Designing a minibinder against a CesT family chaperone

The target is a Tir chaperone (CesT) family protein from Succinivibrio dextrinosolvens: MNEQELVEAFGKRIGLPGLSLGDEQCCAVTFDQDEVIIDHENNHLFLFSELGSASGHEKLYTTMLEANHLGQSSGFGSIGLDPERGCFTLTRVLVGPYDLKLFTEQVSLFVKNVRYWKRYLTEN

We start from this 92-residue minibinder: RRRYRLSRETAVARLREILAAGPSAEGAEPVDDEEAAELRERLREEGLSEDEIDHIFEKRPLALETALMVFGPDVSPAEEARRRERRERRRR

A model of the two together, with the target as the first chain:
């Protein structure tokens, strides 16, 4: 299945039967309180979320680099710094061939890591 | 871009739909005991019965993944591994 079909099937699977990338090849899904952007570009799917302001957290840069090491504390994604918005971000890149069950697990893992790092920033 | 919301209410409704559809043979990733306990408590807070919660963990991998997306705790894989290691030391 292609990216459009995958996202539509994912929506039906989790109880959002209208979920679609649409003409913009991008949608946002909020899981309780955590927004995840699903973006399609050039045979890649991107999962993206803002984690929180990096202002006042410069001492955490080393922690973020360590979390990225082998993907061990980033859910196999990338913790980044958006220079224009001044915030930490989480991104995961997925490529085909796609499996709906695996994609669902990958999104679940992504949300778990978004929640963890948002809380980490609030507490530190 | 279009925005969608899988709220707590929507997720509970979906979980009950999946439970009503009957058992599934699909496998699921094991959930850490501490993570499972926290998820069970959150599901109780949303009004699910003990029977519904048991079915989510035992017979409905799709329901478990859906519940984790909405109600899952925020423990990282690295922290989960450290918690598991500490528990194993106490058993010894």
């Amino acid at each position: 299945m292609n990216e459009q079909e995958l996202v539509e099937a994912f929506g039906k699977r989790i109880g959002l039967p209208g979920l679609s990338l649409g003409d913009e090849q991008c949608c946002a899904v909020t899981f309780d309180q955590d927004e995840v952007i699903i973006d399609h570009e050039n045979n890649h799917l991107f999962l993206f979320s803002e984690l929180g302001s990096a202002s006042g957290h410069e001492k955490l840069y080393t922690t973020m680099l360590e979390a990225n090491h082998l993907g061990q504390s980033s859910g196999f994604g990338s913790i980044g710094l958006d220079p224009e918005r001044g915030c930490f971000t989480l991104t995961r890149v997925l490529v085909g061939p796609y499996d709906l069950k695996l994609f669902t697990e990958q999104v679940s893992l992504f949300v778990k890591n978004v929640r963890y790092w948002k809380r980490y920033l609030t507490e530190n | 871009r279009r925005r969608y919301r899988l709220s707590r209410e929507t997720a509970v409704a979906r979980l009950r739909e999946i439970l009503a559809a009957g058992p599934s043979a699909e496998g699921a990733e094991p959930v850490d005991d501490e993570e499972a306990a926290e998820l069970r408590e959150r599901l109780r807070e949303e009004g699910l019965s003990e029977d519904e919660i048991d079915h989510i963990f035992e017979k409905r991998p799709l329901a478990l993944e859906t519940a984790l997306m909405v109600f899952g705790p925020d423990v990282s894989p690295a922290e989960e591994a450290r918690r598991r290691e500490r528990r194993e030391r106490r058993r010894r």

The site combines an exposed strand with neighboring helices. The binder's Arg2, Tyr4 and Leu6 pair through their backbones with the target's Ala28, Thr30 and Asp32. The binder's fourth helix sets Met69 into a pocket that includes target Phe10, Ile14 and Phe31, and offers backbone hydrogen bonds to target Arg115. Charged target residues, among them Arg13, Glu105, Lys112 and Arg119, surround this center.

All structures and outcomes here are computed rather than measured, with each effect coming from a comparison of predicted interfaces. Every mutant is made from, and judged against, the best design so far, which we call the incumbent.

1. R1E+G72Q leaves predicted affinity about the same. At the binder's N-terminus, Glu1 keeps the backbone hydrogen bond to target Glu24 but gives up packing against Cys27 and Ile37. In the loop after the fourth helix, Gln72 adds hydrogen bonds to target Ser108 and Lys112, where glycine only grazes Arg115. Gains and losses may cancel, and the starting design remains the incumbent.

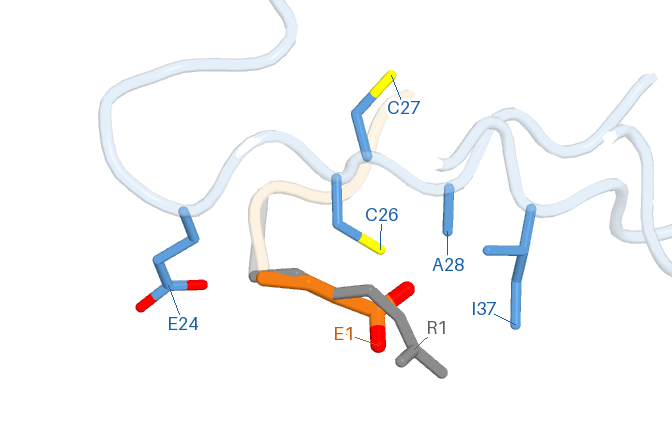
R1E beside target Glu24, Cys26, Cys27 and Ile37, with the old side chain gray, the new one orange and target residues blue. Dashes in these pictures mark polar contacts in a single prediction; the text counts only contacts that most of the models share.

2. R5E+L68E is predicted to weaken binding. On the binder's strand, Arg5 lies against target Thr30 and hydrogen-bonds to the backbone of Asp32, whereas Glu5 hardly reaches either. In the fourth helix, Glu68 loses the backbone hydrogen bond that leucine makes to target Arg115. Either loss could matter, and this pair cannot separate them.

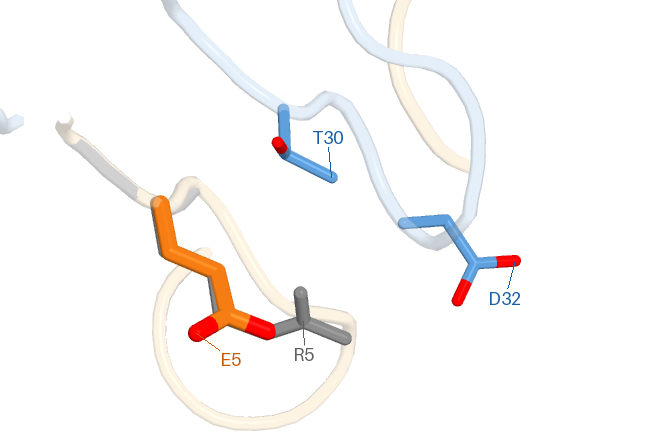
R5E with target Thr30 and Asp32.

3. With T10L+S76D, predicted affinity rises. Leu10, in the binder's first helix, makes no lasting contact with the target, and the loop residue Asp76 rests against target Tyr116 just as serine does. The contacts don't explain the gain, although leucine may stabilize its helix and aspartate may suit the basic surface nearby. Both substitutions are carried forward.

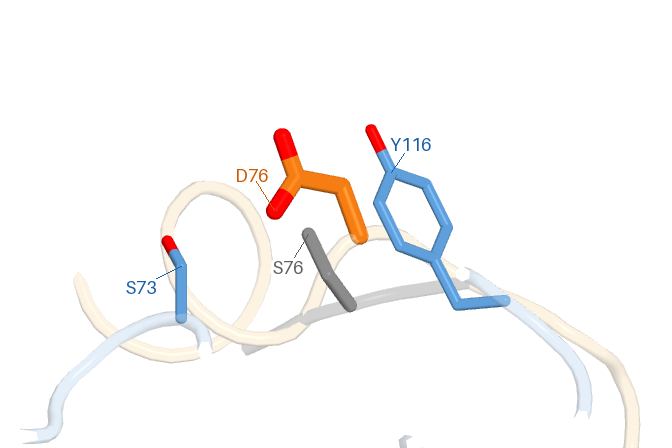
S76D with target Ser73 and Tyr116.

4. E35Q+F71L is computed to be unfavorable. Glu35, in the binder's second helix, forms a salt bridge with target Lys112 that neutral glutamine cannot make. In the fourth helix, Phe71 skims target Arg115, while Leu71 has no consistent partner. The broken bridge is the visible change, but removing an aromatic ring could also disturb the binder's own packing.

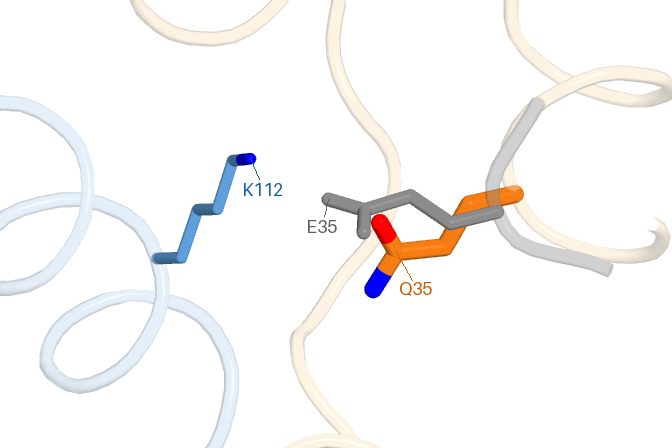
E35Q next to target Lys112.

5. R8E+E29R makes little difference to predicted binding. In the binder's first helix, Glu8 turns a salt bridge with target Asp32 into a meeting of like charges. In a binder loop, Arg29 removes just such a repulsion with target Glu105 and settles against it. One charge reversal plausibly offsets the other, and we keep neither.

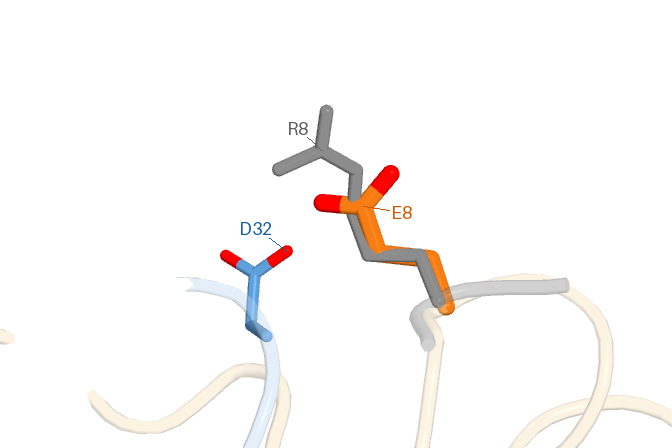
R8E next to target Asp32.

6. P30V+D74A is predicted to improve binding. Both positions are in binder loops, and residue 30 holds no stable target contact before or after. Ala74 gives up aspartate's salt bridge to target Arg119 and lies against Arg115 and Tyr116. Nearby, binder Gly72 gains a backbone hydrogen bond to target Arg115 and binder Pro77 meets target Ser73, so this segment may seat better. Binder Glu65 also trades a hydrogen bond with target Ser108 for a salt bridge with Arg13. This mutant becomes the incumbent.

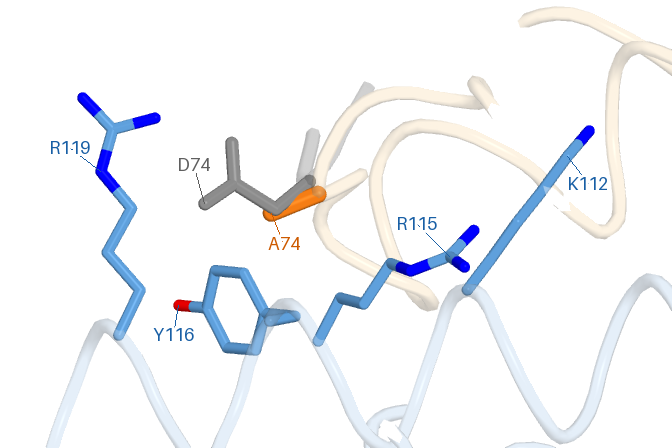
D74A among target Lys112, Arg115, Tyr116 and Arg119.

7. E26R+V75A is expected to be a weaker binder. In a binder loop, Arg26 loses glutamate's salt bridge to target Arg13. Ala75, like valine, makes only glancing contact with target Lys112 and Tyr116, yet the backbone hydrogen bond from binder Leu68 to target Arg115 disappears. The cost could come from the reversed charge or from a less well supported loop around Ala75.

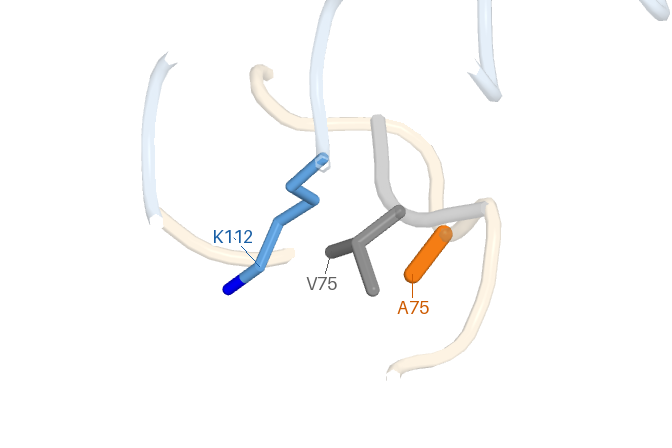
V75A near target Lys112.

8. E35D+V70I is computed to be roughly neutral. The binder's shorter Asp35 no longer reaches target Lys112, while Ile70, in the fourth helix, adds contact with target Phe31 and retains the backbone bond to Arg115. Either the new packing compensates, or the salt bridge matters less than mutant 4 might suggest. The incumbent stays.

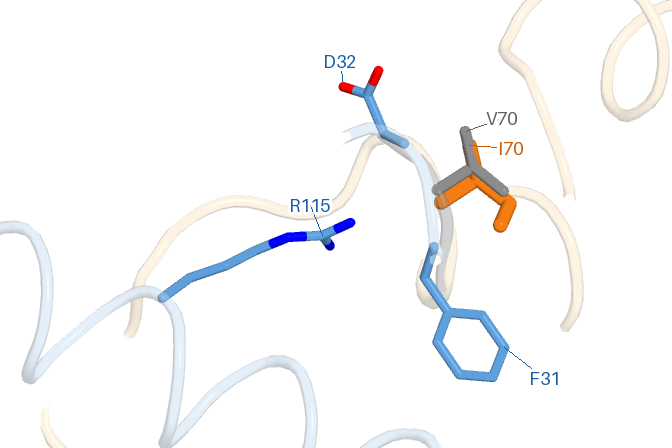
V70I with target Phe31, Asp32 and Arg115.

9. For V70R+G72E, predicted affinity falls sharply. Both new binder residues find salt bridges, Arg70 with target Asp32 and Glu72 with target Lys112. But look at what Asp32 gives up: its salt bridge with binder Arg8 and its backbone pairing with binder Leu6. Arg70 may be competing for a residue that is already well engaged, loosening the end of the paired strand, though Glu72 could share the blame.

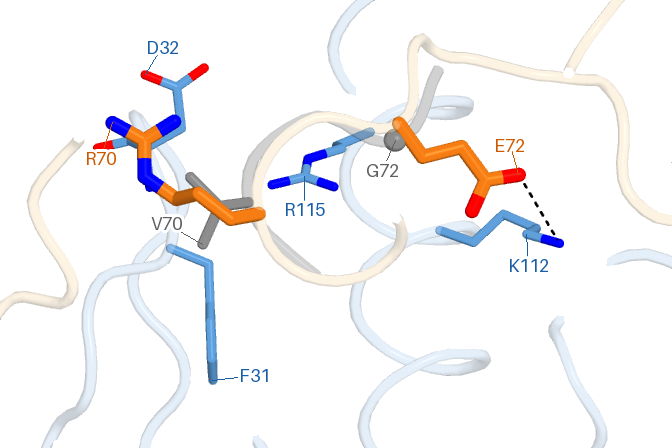
V70R+G72E with target Phe31, Asp32, Lys112 and Arg115.

10. E26Q+A78T is expected to bind about as well as the incumbent. The binder's Gln26 drops the salt bridge to target Arg13, and Thr78, in the fifth helix, gains a hydrogen bond to target Ser73. The bridge therefore looks dispensable, or at least replaceable, so its loss alone may not account for mutant 7. Neither substitution is retained.

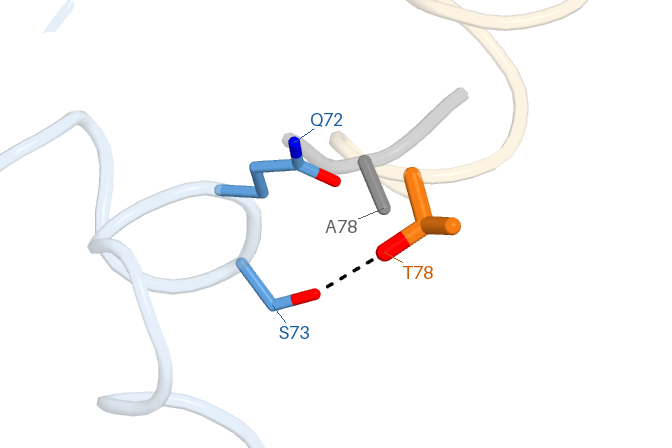
A78T beside target Gln72 and Ser73.

11. R2K+E65S is predicted to impair binding. The binder's Lys2 preserves the backbone pairing with target Ala28. In the fourth helix, Glu65 bridges to target Arg13 and leans on Thr104, and the much shorter serine does neither. Lost reach at position 65 is the likelier cause, although it isn't tested alone.

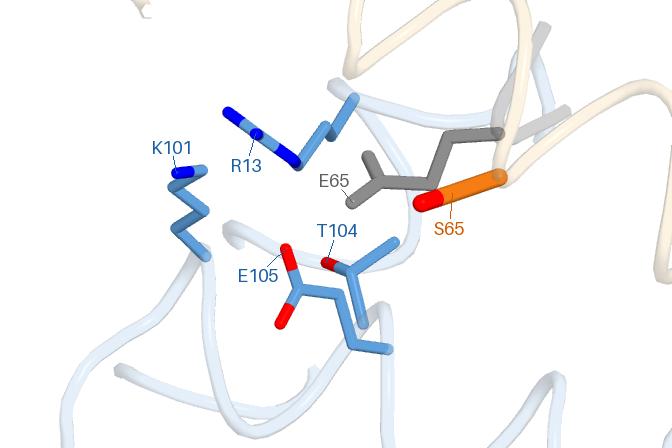
E65S with target Arg13, Lys101, Thr104 and Glu105.

12. E65D+G72R is computed to be strongly unfavorable. The binder's Asp65 keeps glutamate's contacts, while Arg72 exchanges glycine's backbone bond to target Arg115 for a hydrogen bond to Ser108, and brings positive charge close to target Lys112. Binder Leu68 also lets go of Arg115, and binder Met69 shifts from target Ile14 and Thr104 toward Val107. Repulsion at 72, a shorter tether at 65, or both may be displacing the helix.

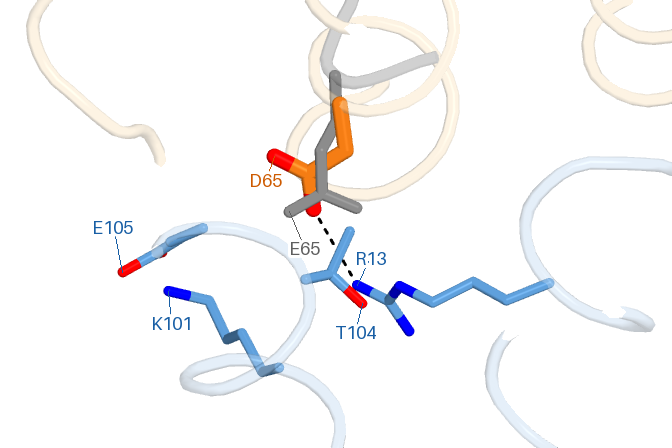
E65D with target Arg13, Lys101, Thr104 and Glu105.

13. E65L+M69Q is expected to be a far weaker binder. The binder's Leu65 still touches target Thr104 but cannot form the salt bridge to Arg13. Gln69 finds hydrogen bonds to target Thr104 and Ser108, yet loses methionine's contact with Ile14. Burying a polar amide beside target Phe10 and Phe31 probably costs more than those bonds return, and the lost charge at 65 may add to it.

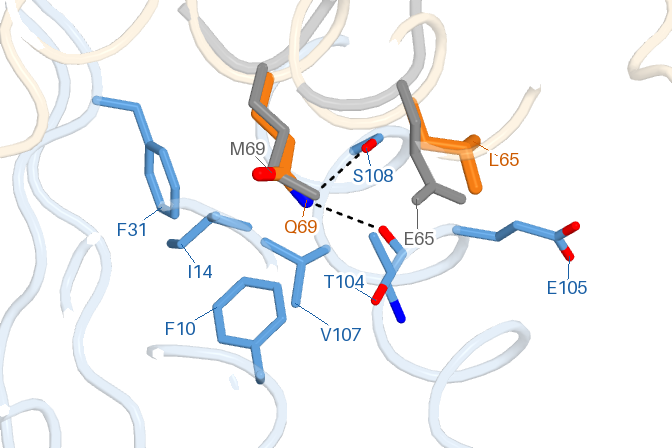
E65L+M69Q among target Phe10, Ile14, Phe31, Thr104 and Ser108.

14. With R1E+A78L, predicted affinity holds steady. The binder's Glu1 again keeps its backbone bond to target Glu24, this time shedding arginine's packing against Cys26 as well as Cys27 and Ile37. Leu78, like alanine, only brushes target Gln72 and Ser73. Neither side chain seems to carry much of the interface, and the incumbent is unchanged.

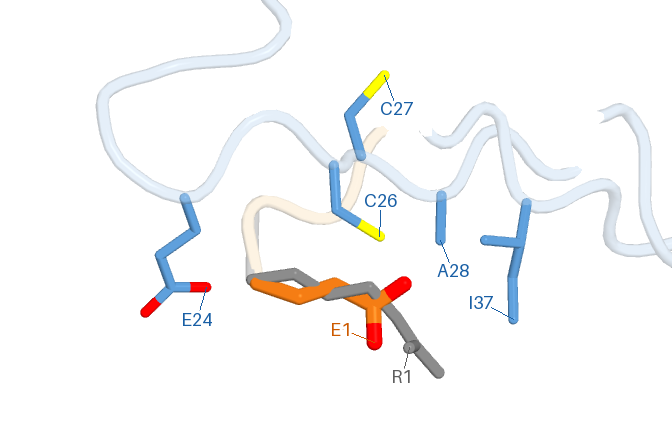
R1E with target Glu24, Cys26, Cys27 and Ile37.

15. R5S+T66V is predicted to strengthen binding. In the binder's fourth helix, Val66 replaces threonine's hydroxyl with a methyl group and closes against target Ile14, plausibly extending the hydrophobic center. Binder Met69 gains target Val107, and binder Glu65 returns from target Arg13 to Ser108. Ser5 largely surrenders arginine's contacts with target Thr30 and Asp32, which suggests that mutant 2 suffers more from its new glutamates than from losing Arg5. Both substitutions join the incumbent.

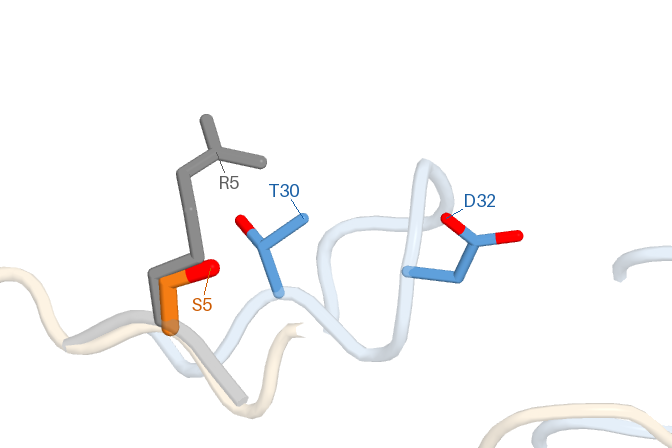
R5S with target Thr30 and Asp32.

16. For M69A+A78H, predicted affinity falls. The binder's Ala69 keeps the backbone bond to target Arg115, but within the pocket it reaches only Phe31, losing methionine's hold on Phe10, Ile14, Thr104, Val107 and Ser108. His78 scarcely meets target Ser73. Since position 78 appears to tolerate threonine and leucine, the emptied pocket is the more likely explanation.

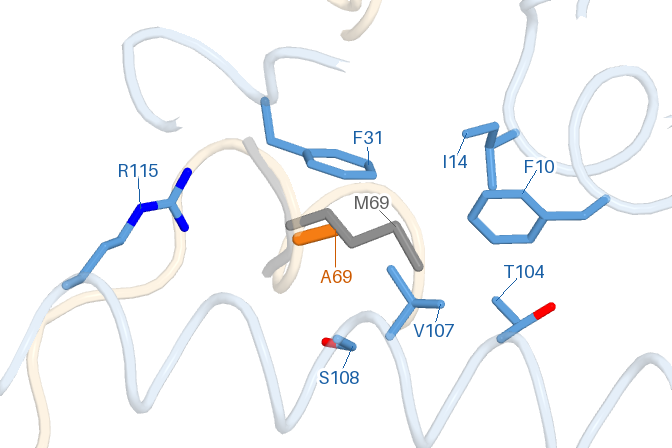
M69A among target Phe10, Ile14, Phe31, Val107 and Arg115.

The best design overall is mutant 15, which carries R5S+T10L+P30V+T66V+D74A+S76D and is expected to be a much stronger binder than the start: RRRYSLSRELAVARLREILAAGPSAEGAEVVDDEEAAELRERLREEGLSEDEIDHIFEKRPLALEVALMVFGPAVDPAEEARRRERRERRRR

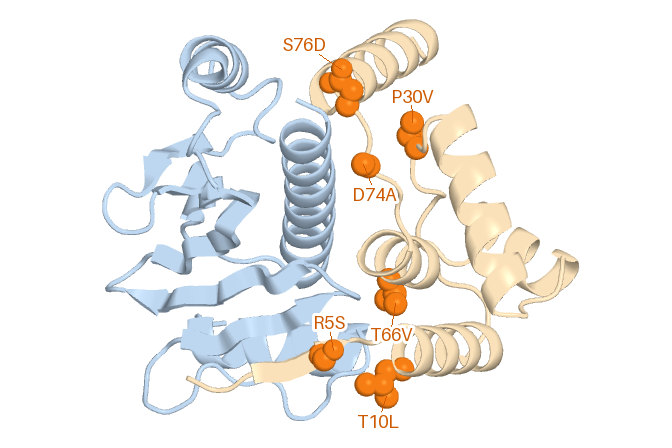
The whole final complex, with the target pale blue, the binder pale orange and side chains that differ from the start as orange spheres.

So what does this target want? The predictions favor a binder strand paired through the backbones of Arg2, Tyr4 and Leu6, with Arg8 holding target Asp32. Beside it they favor nonpolar side chains: Leu6 and Val66 against target Ile14, and a long one, Met69, reaching target Phe10 and Phe31. At binder position 65, glutamate fares best, whether it engages target Arg13 or Ser108. The binder's backbone from 68 to 72 should stay within reach of target Arg115, followed by a small Ala74, with Asp76 and Pro77 against target Tyr116. Binder positions 1 and 78 look permissive.

The predictions disfavor a small or polar residue at binder position 69, replacing Glu65, and adding charge at 68, 70 or 72. Because the substitutions come in pairs, these assignments remain inferences. Taken together, they favor protecting the backbone hydrogen bonds and the hydrophobic center over collecting more salt bridges.